# A minibinder against the helical face of a CheY-like domain

The site posed a problem of mixed chemistry: exposed aromatic and aliphatic side chains lay beside several acidic ones, so a binder had to cover a greasy surface without stranding charges away from water. The target was a CheY chemotaxis protein or CheY-like receiver domain from Bacteroidota, and the binder was a 94-residue minibinder. Every structure and effect reported here came from computational prediction, and none was measured.

Target sequence: MELKILIVEDNFIIQMFLEETLANMGHSVLGSVDTGNDTLSFIETNRPNMIFLDIGLSGSMTGIELADTIKKNYNIPFIFLTANSDRPTLEKAKKTQPLHIISKPIDEDRLKEEVGAALEKLRKQDISNPNA

Starting binder: STEGMSLAERAALLEELLEDLADLIIAKMAQKNKENIFTPDVLAFLKNFARLMVRRAGIEDTEDVVQRAHERLVELAKRKLRAYKRRKRASGEQ

Structure prediction before any mutation:
Amino acid sequence: MELKILIVEDNFIIQMFLEETLANMGHSVLGSVDTGNDTLSFIETNRPNMIFLDIGLSGSMTGIELADTIKKNYNIPFIFLTANSDRPTLEKAKKTQPLHIISKPIDEDRLKEEVGAALEKLRKQDISNPNA
Amino acid sequence: STEGMSLAERAALLEELLEDLADLIIAKMAQKNKENIFTPDVLAFLKNFARLMVRRAGIEDTEDVVQRAHERLVELAKRKLRAYKRRKRASGEQ
């Protein structure tokens, strides 16, 4: 399965790292956006099948609020990225049902491992739920 | 592939990759109208970028090599940022 990835991250260095690393792994990065509103516009236009989503998005829509909207309105799996390990935030993030929550900074080896695990989860979900 | 390259050729490639990356960082900073890029989070990600460049140059990514590449990348980026800010002030841009 080839991933068509949207990156939602307001730090452009982290965007650049994710774009370069995911492309080197053979995945398609459709784009990167900085805000929740730009995310929703992008989804409507470009149809990603995977989203990397920073919990700590600045602006009017937080990363967790964005994840809730994605869960309710779209059927797109996502992975959270976080620098924040506080327990209340992590518990809220888990309730949005991400594939994974990954701590920043992430290196190439860790990203490859996490993307591989996410692909395996998606493959198992497709097999287990053929009539969904 | 770098398999046929000497150690000196691989080191030169690494320097070129780090220089190009530093240029790209400053160009993207300018496009996004950012001025403060050296936060602890960014510095940690620059080390991971340096490791990636070491691997692309065909050099074993031992911690000593990666640390030196990281320090070089930060030095290059800081130098280019200062040059960018001097040009921006000379042109009257904010």

The binder met the target through its first two helices and the loop between them. Each mutant was made from, and compared with, the best design at that point, called the parent sequence.

## The helices over the hydrophobic patch

The first mutant combined V42W and L52K in the second helix, where binder Val42 had rested on target Ile13 and binder Leu52 on target Glu108. It was predicted to engage the target far less strongly than the parent sequence did. No reliable pose emerged. Tryptophan may have been too bulky for the valine's place, but this mutant could not separate the two changes.

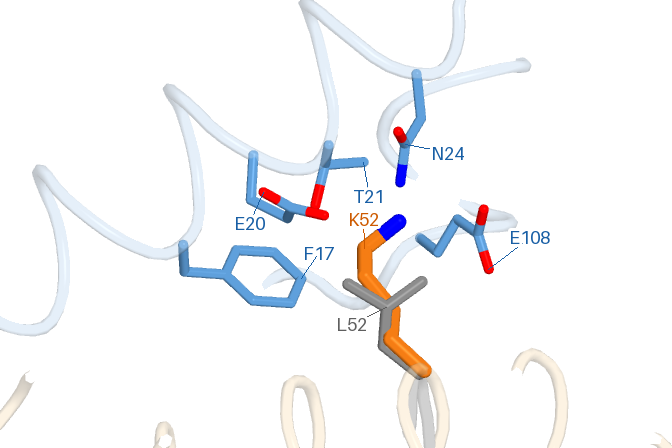
L52K, laid onto the parent's pose near target Phe17, Glu20 and Glu108, with the old side chain gray, the new one orange and target residues blue. In every panel, a dashed line is a polar contact in that particular model; the discussion ignores those that don't recur across predictions.

I25F altered a first-helix residue that had touched target Ile13 and Met16. The computed outcome was flat for binding, and the change was not kept. The ring held only target Met16, while binder Phe45 gained target Ile13 and lost Ile14 and Pro105. Binder Met29 also lost target Phe12. The interface apparently rearranged around the larger residue without benefit.

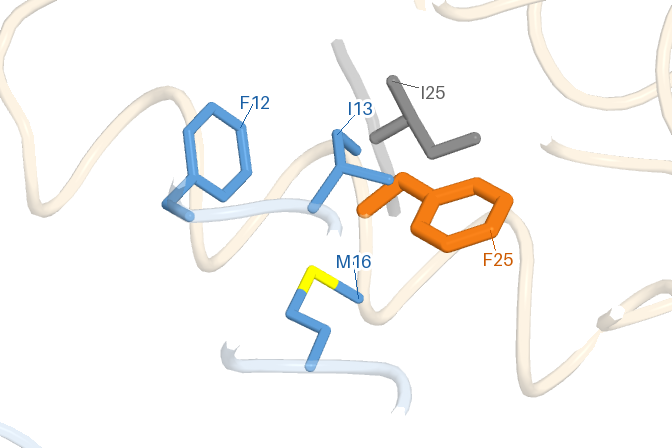
I25F beside target Phe12, Ile13 and Met16.

F49I replaced a second-helix ring that had lain across target Met16, Phe17 and Glu20. It lowered predicted affinity sharply, and the binder could not be placed with confidence. Isoleucine is also hydrophobic, so the loss probably reflected the reach and flat face of the missing ring.

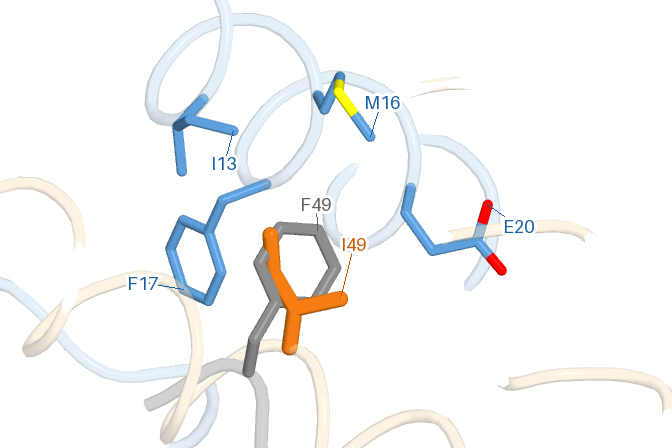
F49I with target Ile13, Met16, Phe17 and Glu20.

F49V put a smaller side chain in place of the same ring over target Met16, Phe17 and Glu20. This mutant was modelled as engaging far less strongly than the parent sequence, again without a trustworthy pose. Short, branched side chains seemed unable to fill the space, and binder Phe49 stayed.

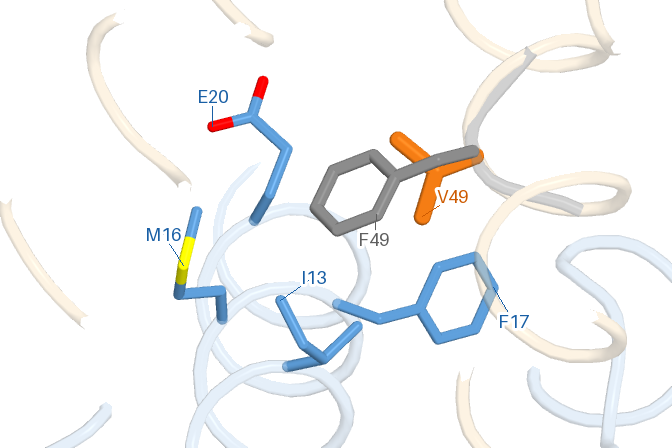
F49V, laid onto the parent's pose, near target Met16, Phe17 and Glu20.

## The polar margins

R55W changed the binder arginine that had formed salt bridges with target Glu108 and Asp109. The computed outcome was strongly negative for binding. There was no dependable pose to inspect, but a bulky neutral ring could hardly replace a positive charge between two carboxylates.

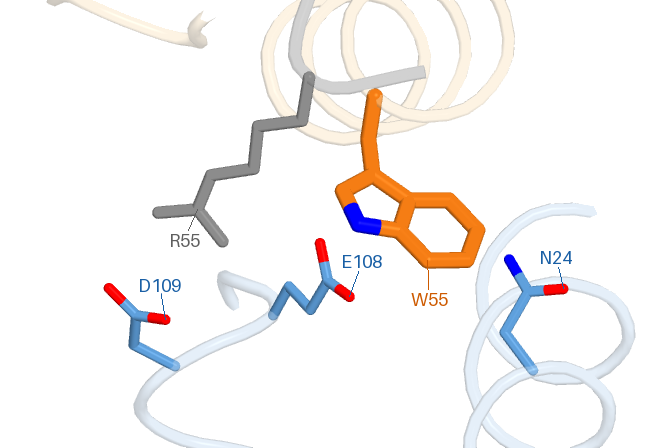
R55W near target Asn24, Glu108 and Asp109.

N48H replaced a binder residue that had touched target Phe17 and Asp107 and hydrogen-bonded to the backbone of Ile106. The change cut predicted affinity steeply and left the binding geometry uncertain. The larger, rigid imidazole may not have fitted so close to the target backbone.

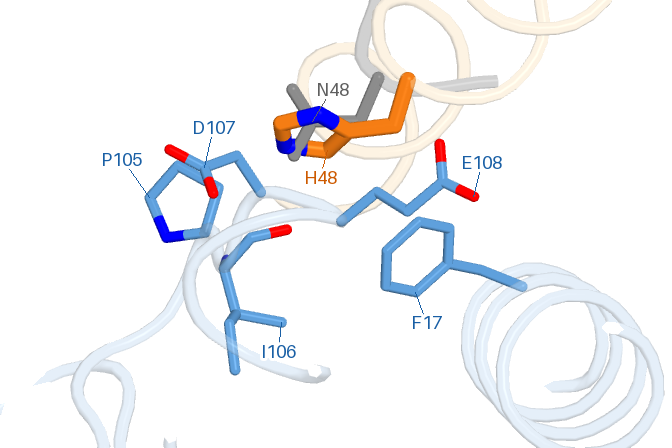
N48H beside target Phe17, Ile106 and Asp107.

K28R and N48G came together. Binder Lys28 had lain against target Phe12 and Met16 and paired with Glu19, while binder Asn48 had made the hydrogen bond to target Ile106. The mutant was predicted to engage more strongly than the parent sequence, and both changes were carried forward. Arginine kept the lysine's partners, whereas glycine gave up the hydrogen bond and only grazed target Phe17. Better charge pairing or relief of crowding could have contributed, but the contacts did not settle which.

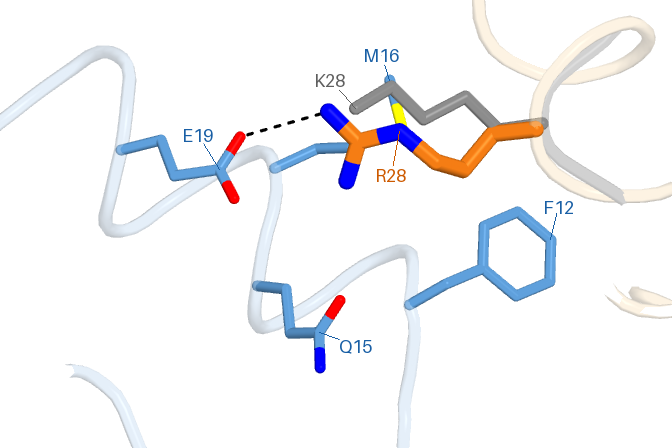
K28R with target Phe12, Gln15, Met16 and Glu19.

R55K conserved the charge of the binder residue bridging target Glu108 and Asp109. Against the new parent sequence, the computed result was negative for binding. Lysine paired only with target Asp109, and binder Phe45 lost target Ile106. Arginine was retained, its broad guanidinium group probably being better able to span both acids.

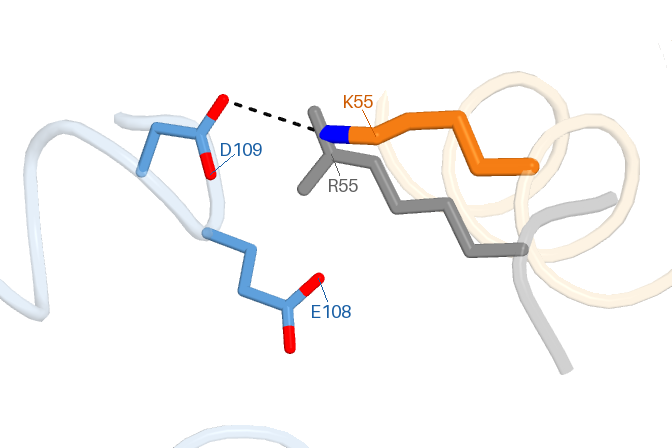
R55K facing target Glu108 and Asp109.

## The connecting loop and the second helix

N36L changed a binder loop residue that had no consistent contact with the target. It raised predicted affinity greatly and entered the parent sequence. Leucine settled onto target Phe12 and Ile13, and binder Lys34 gained a salt bridge to target Asp34 and a hydrogen bond to the backbone of target Asp10. Binder Leu46 also picked up target Ile13, although binder Lys32 and Ile37 left target Phe12, and binder Arg56 lost a hydrogen bond to target Asn24. The leucine likely buried exposed hydrophobic surface and helped seat the loop.

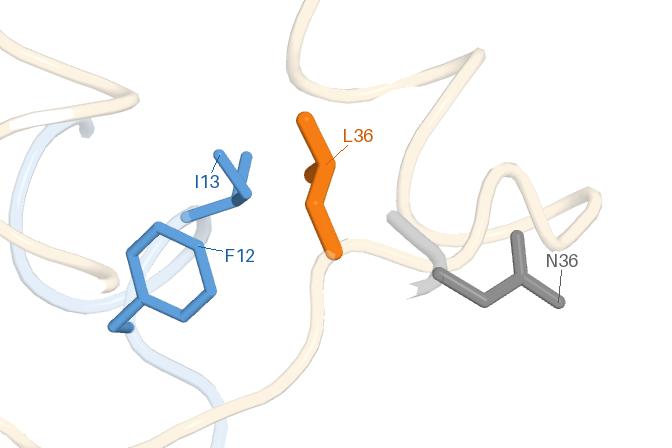
N36L beside target Phe12 and Ile13.

L36I and F49W altered both that leucine, on target Phe12 and Ile13, and the binder ring over target Met16, Phe17 and Glu20. The mutant was expected to engage about as strongly as the parent sequence and was not adopted. Isoleucine reached only target Phe12, while tryptophan kept the phenylalanine's partners. This fitted a need for an aromatic at binder position 49, though the two changes might have offset each other.

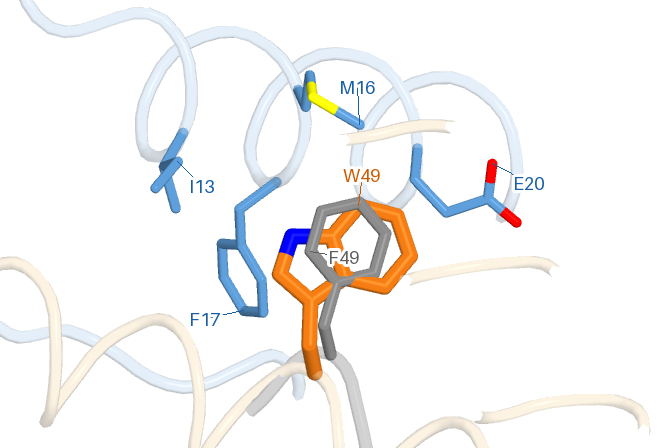
F49W with target Ile13, Met16, Phe17 and Glu20.

G48N restored asparagine where the binder's glycine had just brushed target Phe17. The computed effect on binding was flat, so glycine stayed. Contacts with target Phe17 and Asp107 returned, as did the hydrogen bond to Ile106, but binder Leu52 lost target Phe17 and Thr21. The result hinted that K28R had supplied the earlier gain, although the loop had changed in between.

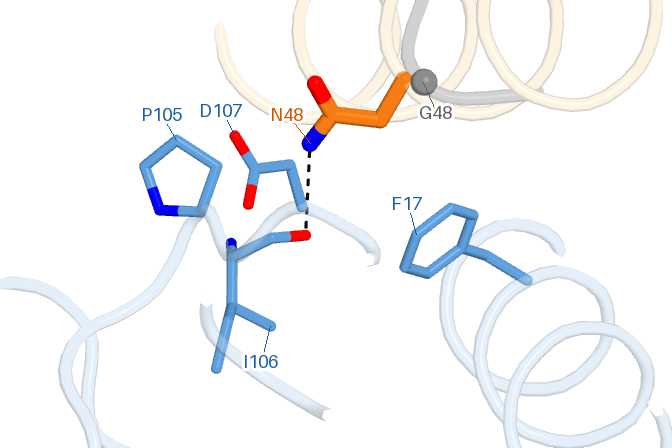
G48N near target Phe17, Pro105, Ile106 and Asp107.

## The flanks of the hydrophobic patch

M29K introduced a charge where the binder's methionine had touched target Phe12. It left predicted affinity about the same and was not kept. Lysine still met the ring, presumably through its hydrocarbon stem, while binder Arg28 lost a hydrogen bond to target Gln15.

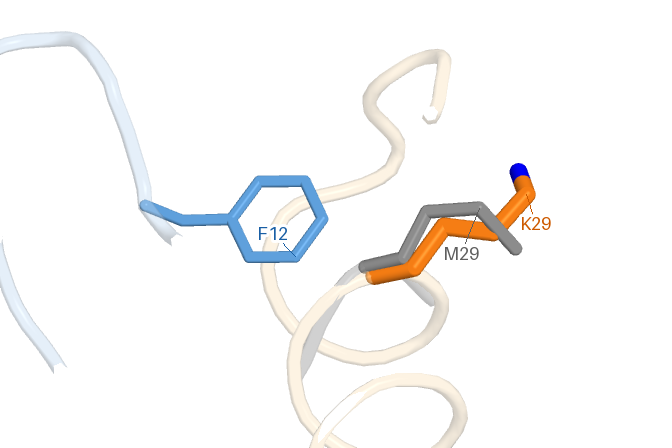
M29K beside target Phe12.

L24K replaced a binder leucine that by then only skimmed target Met16. The mutant was modelled as engaging about as strongly as the parent sequence, which remained in place. Lysine made similarly faint contact, suggesting that this position lay at the edge of the interface.

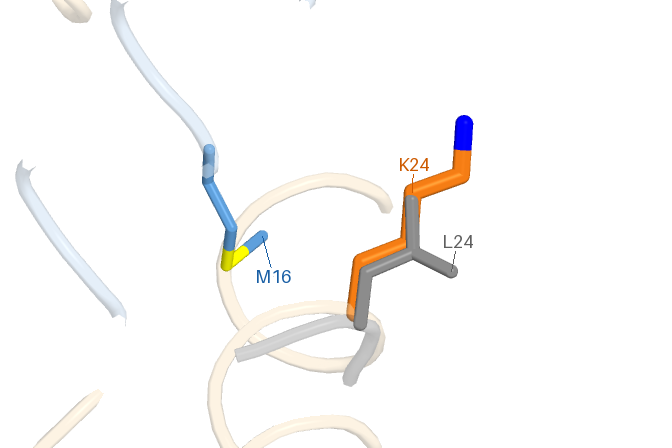
L24K near target Met16.

E35D and L52K paired a binder loop residue that had grazed target Phe12 with the binder leucine on target Phe17, Thr21 and Glu108. The computed outcome was neutral for binding, and neither change was retained. Aspartate remained marginal. Lysine lay along target Phe17 and formed salt bridges with Glu20 and Glu108, perhaps gaining no more than it cost to strip water from the charges. Its tolerance here pointed to V42W as the likelier problem in the first mutant, albeit in a different background.

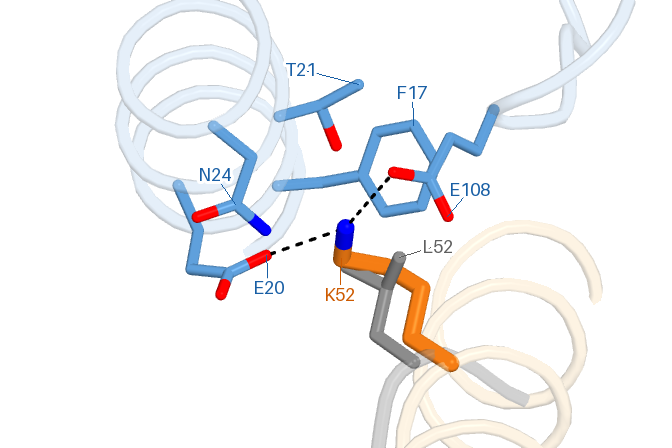
L52K among target Phe17, Glu20, Thr21, Asn24 and Glu108.

I25M altered the binder residue then touching target Phe12, Ile13 and Met16. It kept predicted affinity essentially unchanged, and isoleucine stayed. Methionine lost target Phe12 but held Ile13 and Met16, which was apparently enough.

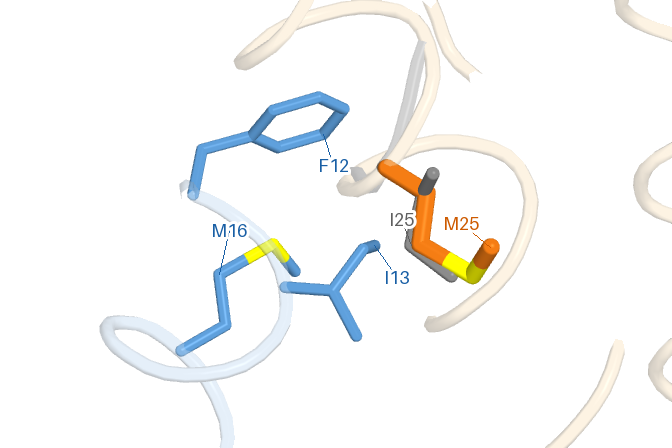
I25M with target Phe12, Ile13 and Met16.

L24K and M29S removed two hydrophobic binder side chains, the first in faint contact with target Met16 and the second against target Phe12. The mutant was predicted to engage about as strongly as the parent sequence and was set aside. Both contacts persisted, even with the small serine, so neither position seemed to depend on hydrophobic bulk.

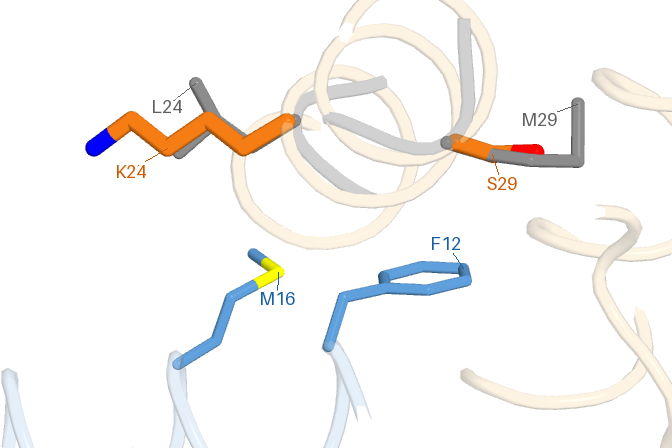
M29S and L24K beside target Phe12 and Met16.

## The interface as a whole

The best design carried K28R, N36L and N48G. Its predicted binding was far better than that of the starting binder, and its interface was modelled with confidence.

Final binder: STEGMSLAERAALLEELLEDLADLIIARMAQKNKELIFTPDVLAFLKGFARLMVRRAGIEDTEDVVQRAHERLVELAKRKLRAYKRRKRASGEQ

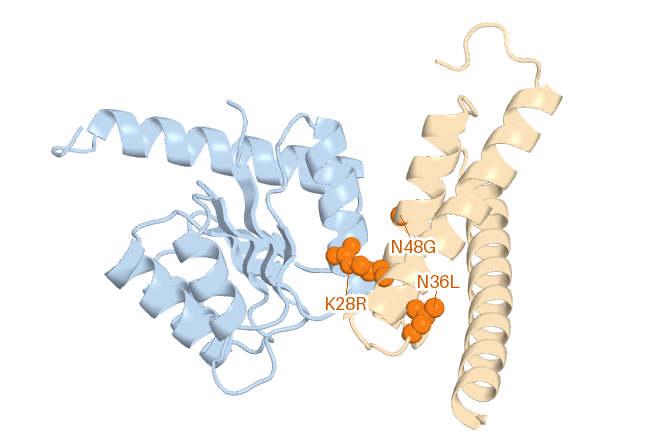
The final complex, with the target pale blue, the binder pale orange and the side chains that differ from the start as orange spheres.

The predictions favored hydrophobic cover over target Phe12, Ile13, Met16 and Phe17. On the binder, that meant an aromatic at position 49 and an aliphatic residue at loop position 36, where leucine gave the clearest gain. Binder Ile25, Val42, Phe45 and Leu46 completed the cover. Of these, position 25 accepted other large hydrophobic residues, and positions 45 and 46 were never varied.

Around that patch, the modelled interface set positive binder residues against target acids: Arg55 against Glu108 and Asp109, Arg28 against Glu19, Arg56 against Glu20, and Lys32 and Lys34 against Asp34. Binder position 48 suited glycine or asparagine, while positions 24, 29, 35 and 52 showed some latitude. The predictions argued against short branched residues at binder position 49, histidine at 48, lysine or tryptophan at 55 and, less certainly, tryptophan at 42.